Client: The target is the glutamate mutase S-chain from Actinomycetota: MPPHVRPMPDITSERLPDQDHHLPAERARPVLISSVASDSHTWNLVFLQLLIEELGHEVINLGPCVPDELLIAECRDRRPGLVVISTVNGHGYQDGLRVIGKLRACEDLANIPVVIGGKLGVSGPGQSYAAELAGAGFDAVFPDGAEAVSSFTRYVEKLPQRVVS

My starting minibinder is: RFLRRFYRRMYRRFFPSEDDGMSAEEMRLLQQLIELVKRARDSEEAERIFEEEEREAPPDTTPAEYLKSILRALEAR

Folding the sequences together gives this model.
Amino acid sequence: MPPHVRPMPDITSERLPDQDHHLPAERARPVLISSVASDSHTWNLVFLQLLIEELGHEVINLGPCVPDELLIAECRDRRPGLVVISTVNGHGYQDGLRVIGKLRACEDLANIPVVIGGKLGVSGPGQSYAAELAGAGFDAVFPDGAEAVSSFTRYVEKLPQRVVS
Amino acid sequence: RFLRRFYRRMYRRFFPSEDDGMSAEEMRLLQQLIELVKRARDSEEAERIFEEEEREAPPDTTPAEYLKSILRALEAR
């Protein structure tokens, strides 16, 4: 049903690295929403912010035209539990490949789930941009279409969260 | 929920092309409005205020004027 969704990271395989002796309160990490550098659209970002907030998550919305290095710096500063790349200018395939390559090259960020949605481009017969983006390191891909919002909602509902009962 | 419906209607009204026309000031006002609604005790009253301001806005209202009028109406509570 969803296009190419990678499983959530196995938290048991990652429980050793970066574990503090305790956290004062269990707090779900925020969801970070970002565009890409070439995309000045904001309507998609605000729509996602409102949807994710309704699902009970705190949202950091970086806005449009986000350079790759700003995205990386914000991920280091804010340590989000999910990064959502949303782009609607039609270049999501090429821009997505670039962005995920940089994020996965940062070892300190490589365990953060990253998903992409929107207008990824037109693929030819036998070609699947979603499969190629998932193979490049995205944990899920949500191409624009009738199922995109419901598939994304189900993905977010499976994330750990503190504020929604 | 009503915020997403409001947002879609506002967007169609003021930004009919596919290009996103929201300025930094309009985005700031919108975020301020969202925060105010999240703190409101009575979401049905907030929705009624939105609907009334939407009906009463003059046809030549700018997006910034529209958002400011809603903010003022909410703050009057």
């Amino acid at each position: 049903m969803p296009p190419h969704v990678r499983p959530m990271p196995d938290i048991t395989s990652e429980r050793l690295p970066d574990q503090d002796h305790h956290l004062p309160a269990e707090r779900a990490r925020p969801v970070l929403i970002s565009s890409v550098a070439s995309d000045s659209h904001t309507w998609n970002l605000v729509f996602l912010q409102l949807l994710i907030e309704e699902l009970g998550h705190e949202v950091i919305n970086l806005g449009p035209c986000v350079p790759d290095e700003l995205l990386i710096a914000e991920c280091r500063d804010r340590r989000p539990g999910l990064v959502v790349i949303s782009t609607v200018n039609g270049h999501g395939y090429q821009d997505g490949l670039r962005v995920i390559g940089k994020l996965r090259a940062c070892e300190d960020l490589a365990n953060i789930p990253v998903v992409i949605g929107g207008k990824l481009g037109v693929s030819g017969p036998g070609q699947s941009y979603a499969a190629e983006l998932a193979g490049a390191g995205f944990d899920a891909v949500f191409p624009d279409g009738a199922e995109a919002v419901s598939s994304f909602t189900r993905y977010v509902e499976k994330l750990p969260q503190r504020v929604v009962s | 929920r009503f915020l997403r419906r409001f947002y879609r209607r506002m967007y169609r009204r003021f930004f009919p092309s596919e290009d996103d026309g929201m300025s930094a000031e309009e985005m700031r006002l919108l975020q301020q409005l969202i925060e105010l609604v999240k703190r409101a005790r009575d979401s049905e009253e907030a929705e009624r205020i939105f609907e009334e301001e939407e009906r009463e806005a003059p046809p030549d209202t700018t997006p910034a004027e529209y958002l400011k009028s809603i903010l003022r109406a909410l703050e009057a509570r």

Consultant: All structures and binding effects here are computed, not measured.

Client: The binder's first residue makes a backbone hydrogen bond to target Glu54. Would I regret ordering arginine 1 to glycine?

Consultant: No, predicted binding improves, making this the baseline. Glycine keeps that bond, so the arginine side chain seems dispensable. Binder Glu18 also gains contact with target Trp43.

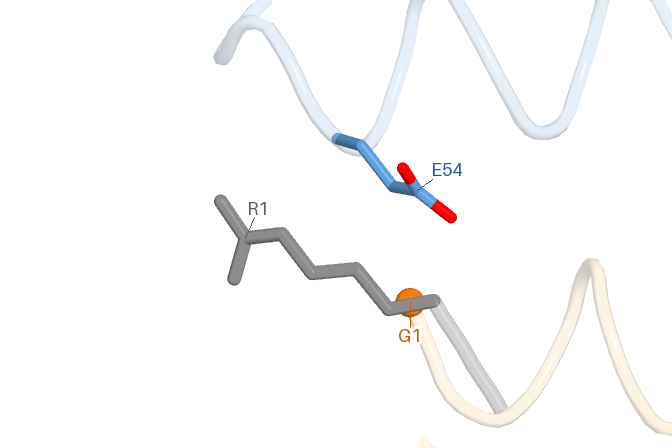
Arginine 1 to glycine beside target Glu54, with the old side chain gray, the new one orange and target residues blue. In every panel, a dashed line is a polar contact in that particular model; the description keeps to bonds found in a majority of the models.

Client: Is combining arginine 8 to leucine, glycine 21 to aspartate and methionine 27 to phenylalanine expected to enhance or reduce affinity? Arg8 has no steady contact, loop residue Gly21 grazes target Thr42, and Met27, in the second helix, rests on Thr42 and Val46.

Consultant: Expected to enhance it; all three carry forward. In a shifted pose, Asp21 hydrogen-bonds to the target's Thr42 side chain and the Thr42 and Trp43 backbone. Phe27 additionally reaches target Asn61 and Gly63, while Leu8 only brushes Phe47. Polar anchoring and broader packing may both contribute.

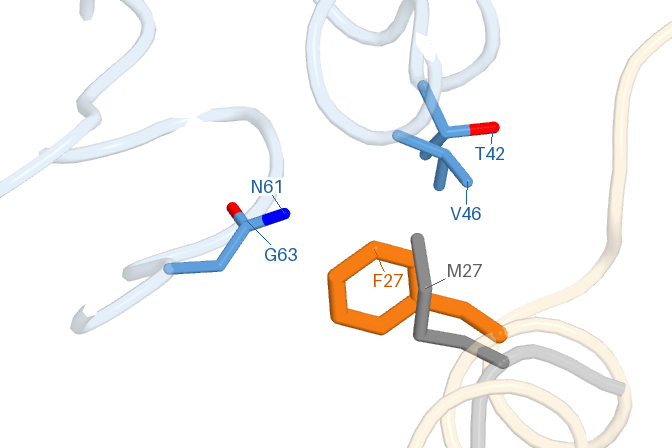
Methionine 27 to phenylalanine, with target Thr42, Val46, Asn61 and Gly63.

Client: Briefly: tyrosine 7 to methionine, aspartate 21 to asparagine, glutamine 31 to threonine, and binding? Besides Asp21's bonds, Gln31 hydrogen-bonds to target Gln49, and Tyr7, in the first helix, bonds to Trp43's backbone and covers Trp43, Val46, Phe47 and Leu50.

Consultant: Predicted to impair it severely. The pose moves, Met7 loses Phe47 and the hydrogen bond, and Thr31 loses Gln49. Asn21 bonds only to the target's Ser40 and Thr42 backbone. A neutral amide may hold this loop less well than a carboxylate, though no replacement is isolated.

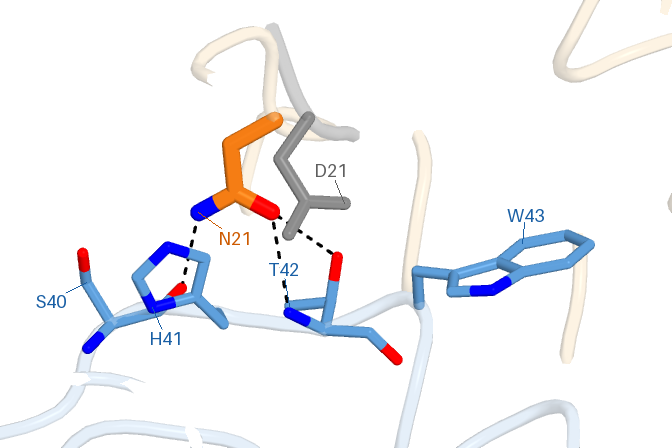
Aspartate 21 to asparagine, with target Ser40, His41, Thr42 and Trp43.

Client: Would I regret aspartate 21 to valine with phenylalanine 27 to leucine? Both currently contact target Thr42 and its surroundings.

Consultant: Probably; predicted binding gets much worse. The binder shifts, leaving Val21 skimming target Ser40 and Leu27 barely reaching Thr42 and Val46. Valine's side chain cannot hydrogen-bond and leucine covers less surface, so both footholds likely suffer.

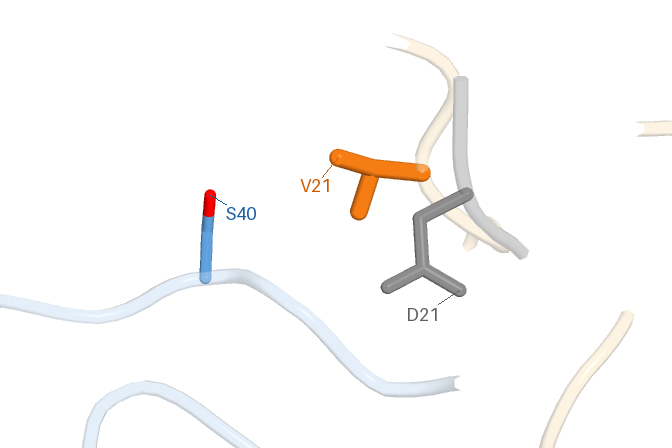
Aspartate 21 to valine near target Ser40, with the old binder overlaid on the new pose.

Client: Leu30, in the second helix, lies against target Val46. Should leucine 30 to valine enhance or reduce affinity?

Consultant: Expected to do neither, so the baseline stands. Valine still meets Val46, suggesting a smaller hydrophobic group can maintain this contact.

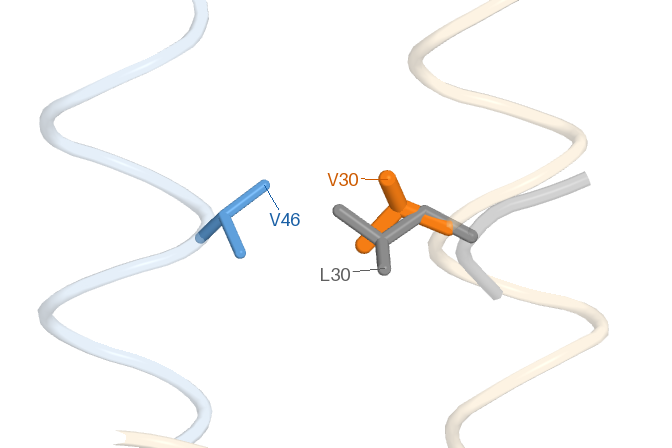
Leucine 30 to valine, with target Val46.

Client: Briefly: tyrosine 7 to aspartate, glutamate 18 to aspartate and phenylalanine 27 to tyrosine? Tyr7 covers the target's hydrophobic helix face, loop residue Glu18 grazes target Lys119, and Phe27 spans Thr42, Val46, Asn61 and Gly63.

Consultant: No appreciable predicted effect, and none is kept. Asp7 retains only Leu50, but Asp18 forms a salt bridge with Lys119 and Tyr27 hydrogen-bonds to Asn61. These polar gains may offset the lost packing.

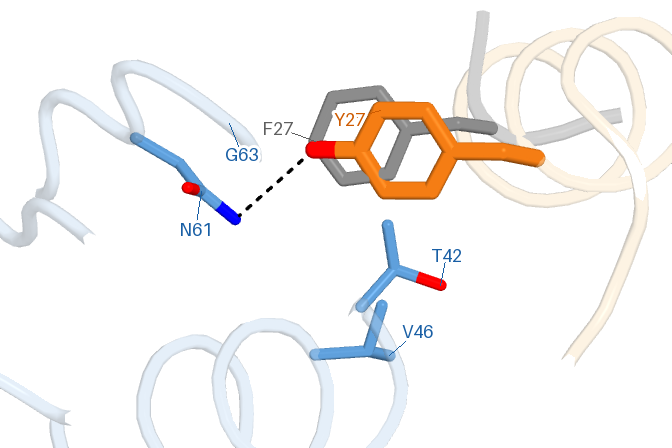
Phenylalanine 27 to tyrosine, with target Thr42, Val46, Asn61 and Gly63.

Client: Would I regret leucine 3 to phenylalanine, aspartate 21 to histidine and lysine 38 to histidine? Leu3 sits on target Leu50, Asp21 bonds to Thr42 and Trp43, and Lys38 forms a salt bridge with Glu53.

Consultant: Probably; modelled binding gets worse. Phe3 keeps Leu50, His38 trades the salt bridge for a hydrogen bond, and His21 merely brushes target Ser40. Losing either charged interaction could explain it.

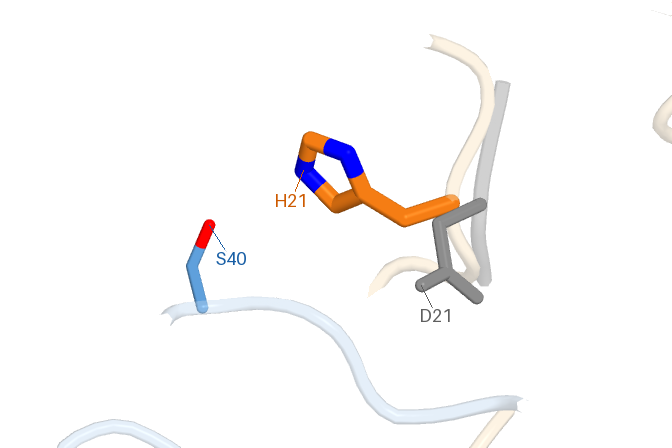
Aspartate 21 to histidine near target Ser40, with the old binder overlaid on the new pose.

Client: What is expected for affinity from glutamate 18 to glycine, aspartate 19 to glutamate and methionine 22 to glycine? In this binder loop, Glu18 grazes target Lys119, Asp19 has no steady partner, and Met22 leans on Thr42 and Val46.

Consultant: Neither gain nor loss is expected, so the baseline stays. Gly18 and Glu19 make no lasting contact, and Gly22 makes little. The pose shifts and Asp21 loses Thr42, but binder Met10 and Phe15 reach target Trp43 and Asp20 bonds to His41, perhaps compensating.

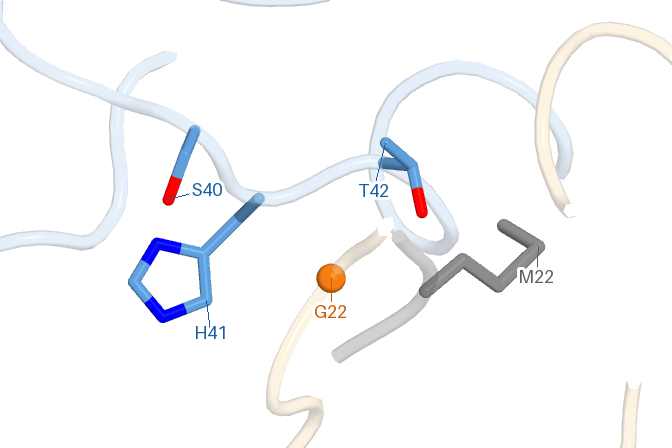
Methionine 22 to glycine near target Ser40, His41 and Thr42, with the old binder overlaid on the new pose.

Client: Briefly: leucine 3 to alanine, arginine 4 to isoleucine and isoleucine 34 to leucine? All three touch target Leu50; Arg4 also meets Phe47 and Leu51 and pairs with Glu54.

Consultant: Predicted to impair binding. Leu34 preserves its contact, but Ala3 scarcely reaches Leu50, and Ile4 gives up Phe47 and the salt bridge. The first helix probably loses both hydrophobic cover and charge pairing.

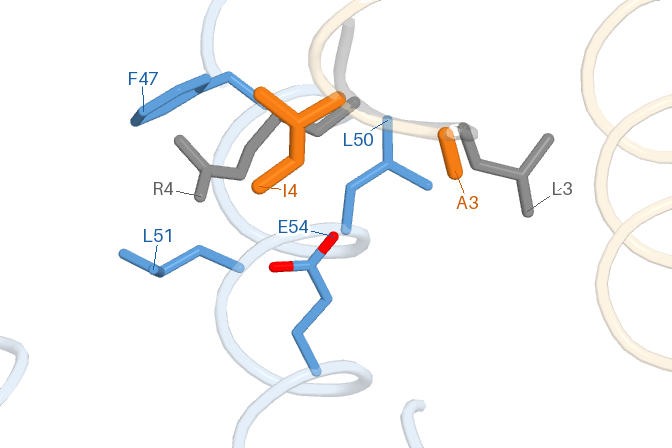
Arginine 4 to isoleucine and leucine 3 to alanine, with target Phe47, Leu50, Leu51 and Glu54.

Client: Would I regret leucine 30 to methionine, at the contact with target Val46?

Consultant: No, predicted binding improves, and this becomes the baseline. Met30 still touches Val46, and binder Met22 gains a backbone hydrogen bond to target Thr42. The longer, flexible side chain may fit better than leucine or valine, though its own contacts don't show why.

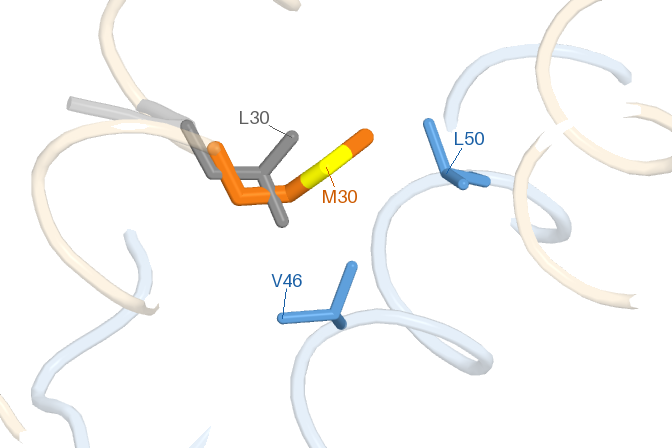
Leucine 30 to methionine, with target Val46 and Leu50.

Client: Should tyrosine 11 to leucine with methionine 22 to glycine enhance or reduce affinity? Tyr11 rests on target Trp43; Met22 has that backbone bond and contacts Thr42 and Val46.

Consultant: Expected to enhance it; both join the baseline. Leu11 keeps Trp43 and Gly22 keeps the bond, while binder Tyr7 loses its hydrogen bond and Phe47 contact. Glycine might ease the loop's fit, but the contacts don't explain the gain.

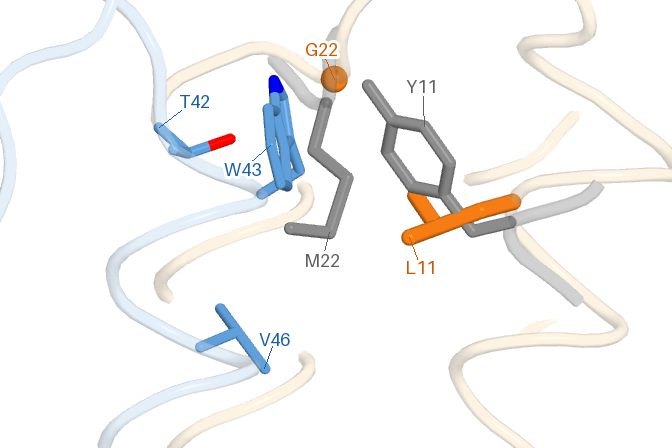
Methionine 22 to glycine and tyrosine 11 to leucine, with target Thr42, Trp43 and Val46.

Client: Briefly: glycine 1 to isoleucine and glycine 22 to arginine? Their backbones bond to target Glu54 and Thr42, respectively.

Consultant: Predicted to impair binding sharply. Both bonds disappear, and binder Asp21 loses its bonds to Thr42. Disturbed backbone placement seems likelier than bulk alone, since Arg1 and Met22 could each make those backbone bonds.

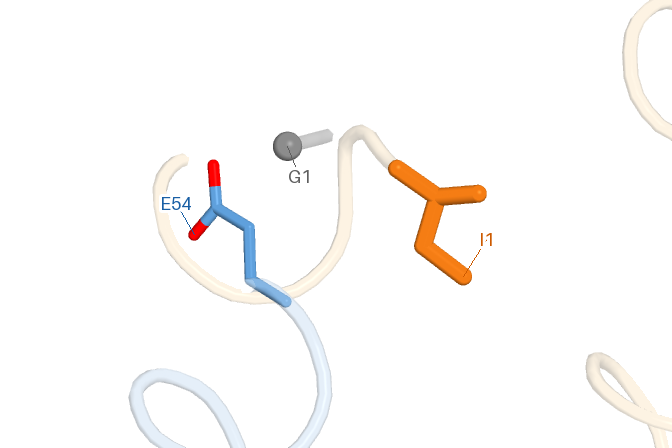
Glycine 1 to isoleucine, with target Glu54.

Client: Leu3, in the first helix, covers target Leu50. Would I regret leucine 3 to glutamate?

Consultant: Probably; computed binding gets worse. Glu3 hardly touches Leu50. A carboxylate presumably suits that nonpolar surface poorly, whereas leucine and phenylalanine both maintain contact.

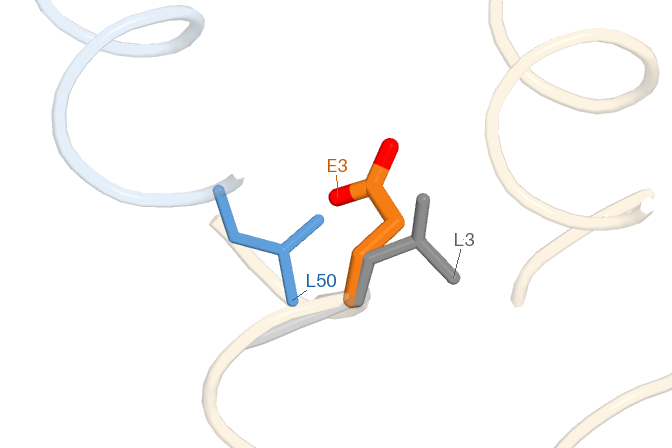
Leucine 3 to glutamate, with target Leu50.

Client: Should glycine 1 to tyrosine with glutamate 18 to tryptophan enhance or reduce affinity? Gly1 bonds to target Glu54, and Glu18 now forms a salt bridge with Lys119.

Consultant: Expected to reduce it greatly. Tyr1 lies against Glu54 without the bond. Trp18 contacts target Trp43, Val88 and Lys119 and makes a backbone bond to Trp43, but the salt bridge goes, as does binder Gly22's bond to Thr42. The added packing apparently cannot repay those polar losses.

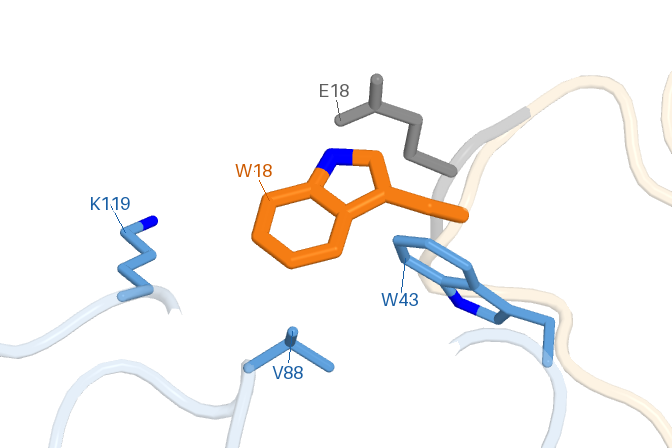
Glutamate 18 to tryptophan, with target Trp43, Val88 and Lys119.

Client: Briefly: tyrosine 7 to phenylalanine? Tyr7 now touches target Trp43, Val46 and Leu50, without a hydrogen bond.

Consultant: Predicted to improve binding, so it is kept. Phe7 adds target Phe47, and binder Met10, Phe15 and Glu26 gather on Trp43, although Asp21 loses some packing. Removing a hydroxyl with no target partner plausibly lets the ring settle into this hydrophobic patch.

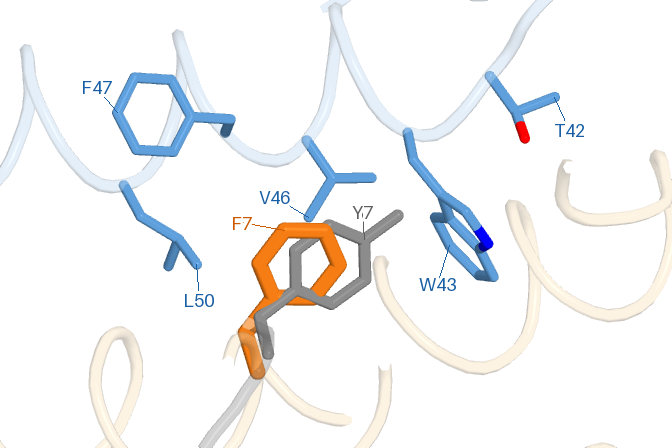
Tyrosine 7 to phenylalanine, with target Thr42, Trp43, Val46, Phe47 and Leu50.

Client: Which design comes out best overall?

Consultant: That last variant, with a confidently modelled interface and far better predicted binding than the start: GFLRRFFLRMLRRFFPSEDDDGSAEEFRLMQQLIELVKRARDSEEAERIFEEEEREAPPDTTPAEYLKSILRALEAR

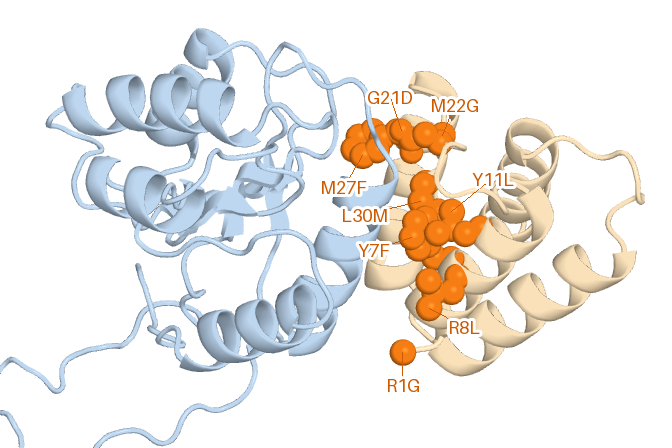
The final complex, with the target pale blue, the binder pale orange and side chains differing from the start as orange spheres.

Client: What does this target want from a binder?

Consultant: The predictions favor hydrophobic cover over the target's Trp43, Val46, Phe47 and Leu50. On the binder, that means Leu3, Phe7, Leu11, Met30 and Ile34, with an aromatic ring at 27 reaching toward target Asn61. Replacements made alone support leucine over glutamate at 3, phenylalanine over tyrosine at 7 and methionine over leucine at 30.

Around that patch, they favor binder Asp21 hydrogen-bonding to target Thr42 and Trp43, Gln31 meeting Gln49, and positive Arg4 and Lys38 facing Glu54 and Glu53. Glycines at 1 and 22 suffice for backbone bonds to the target.

They argue against an acid at 3, giving up Asp21 or the salt bridges, and replacements that disrupt those backbone bonds. Apart from the acid at 3, these cautions come from combined replacements, so individual blame remains uncertain.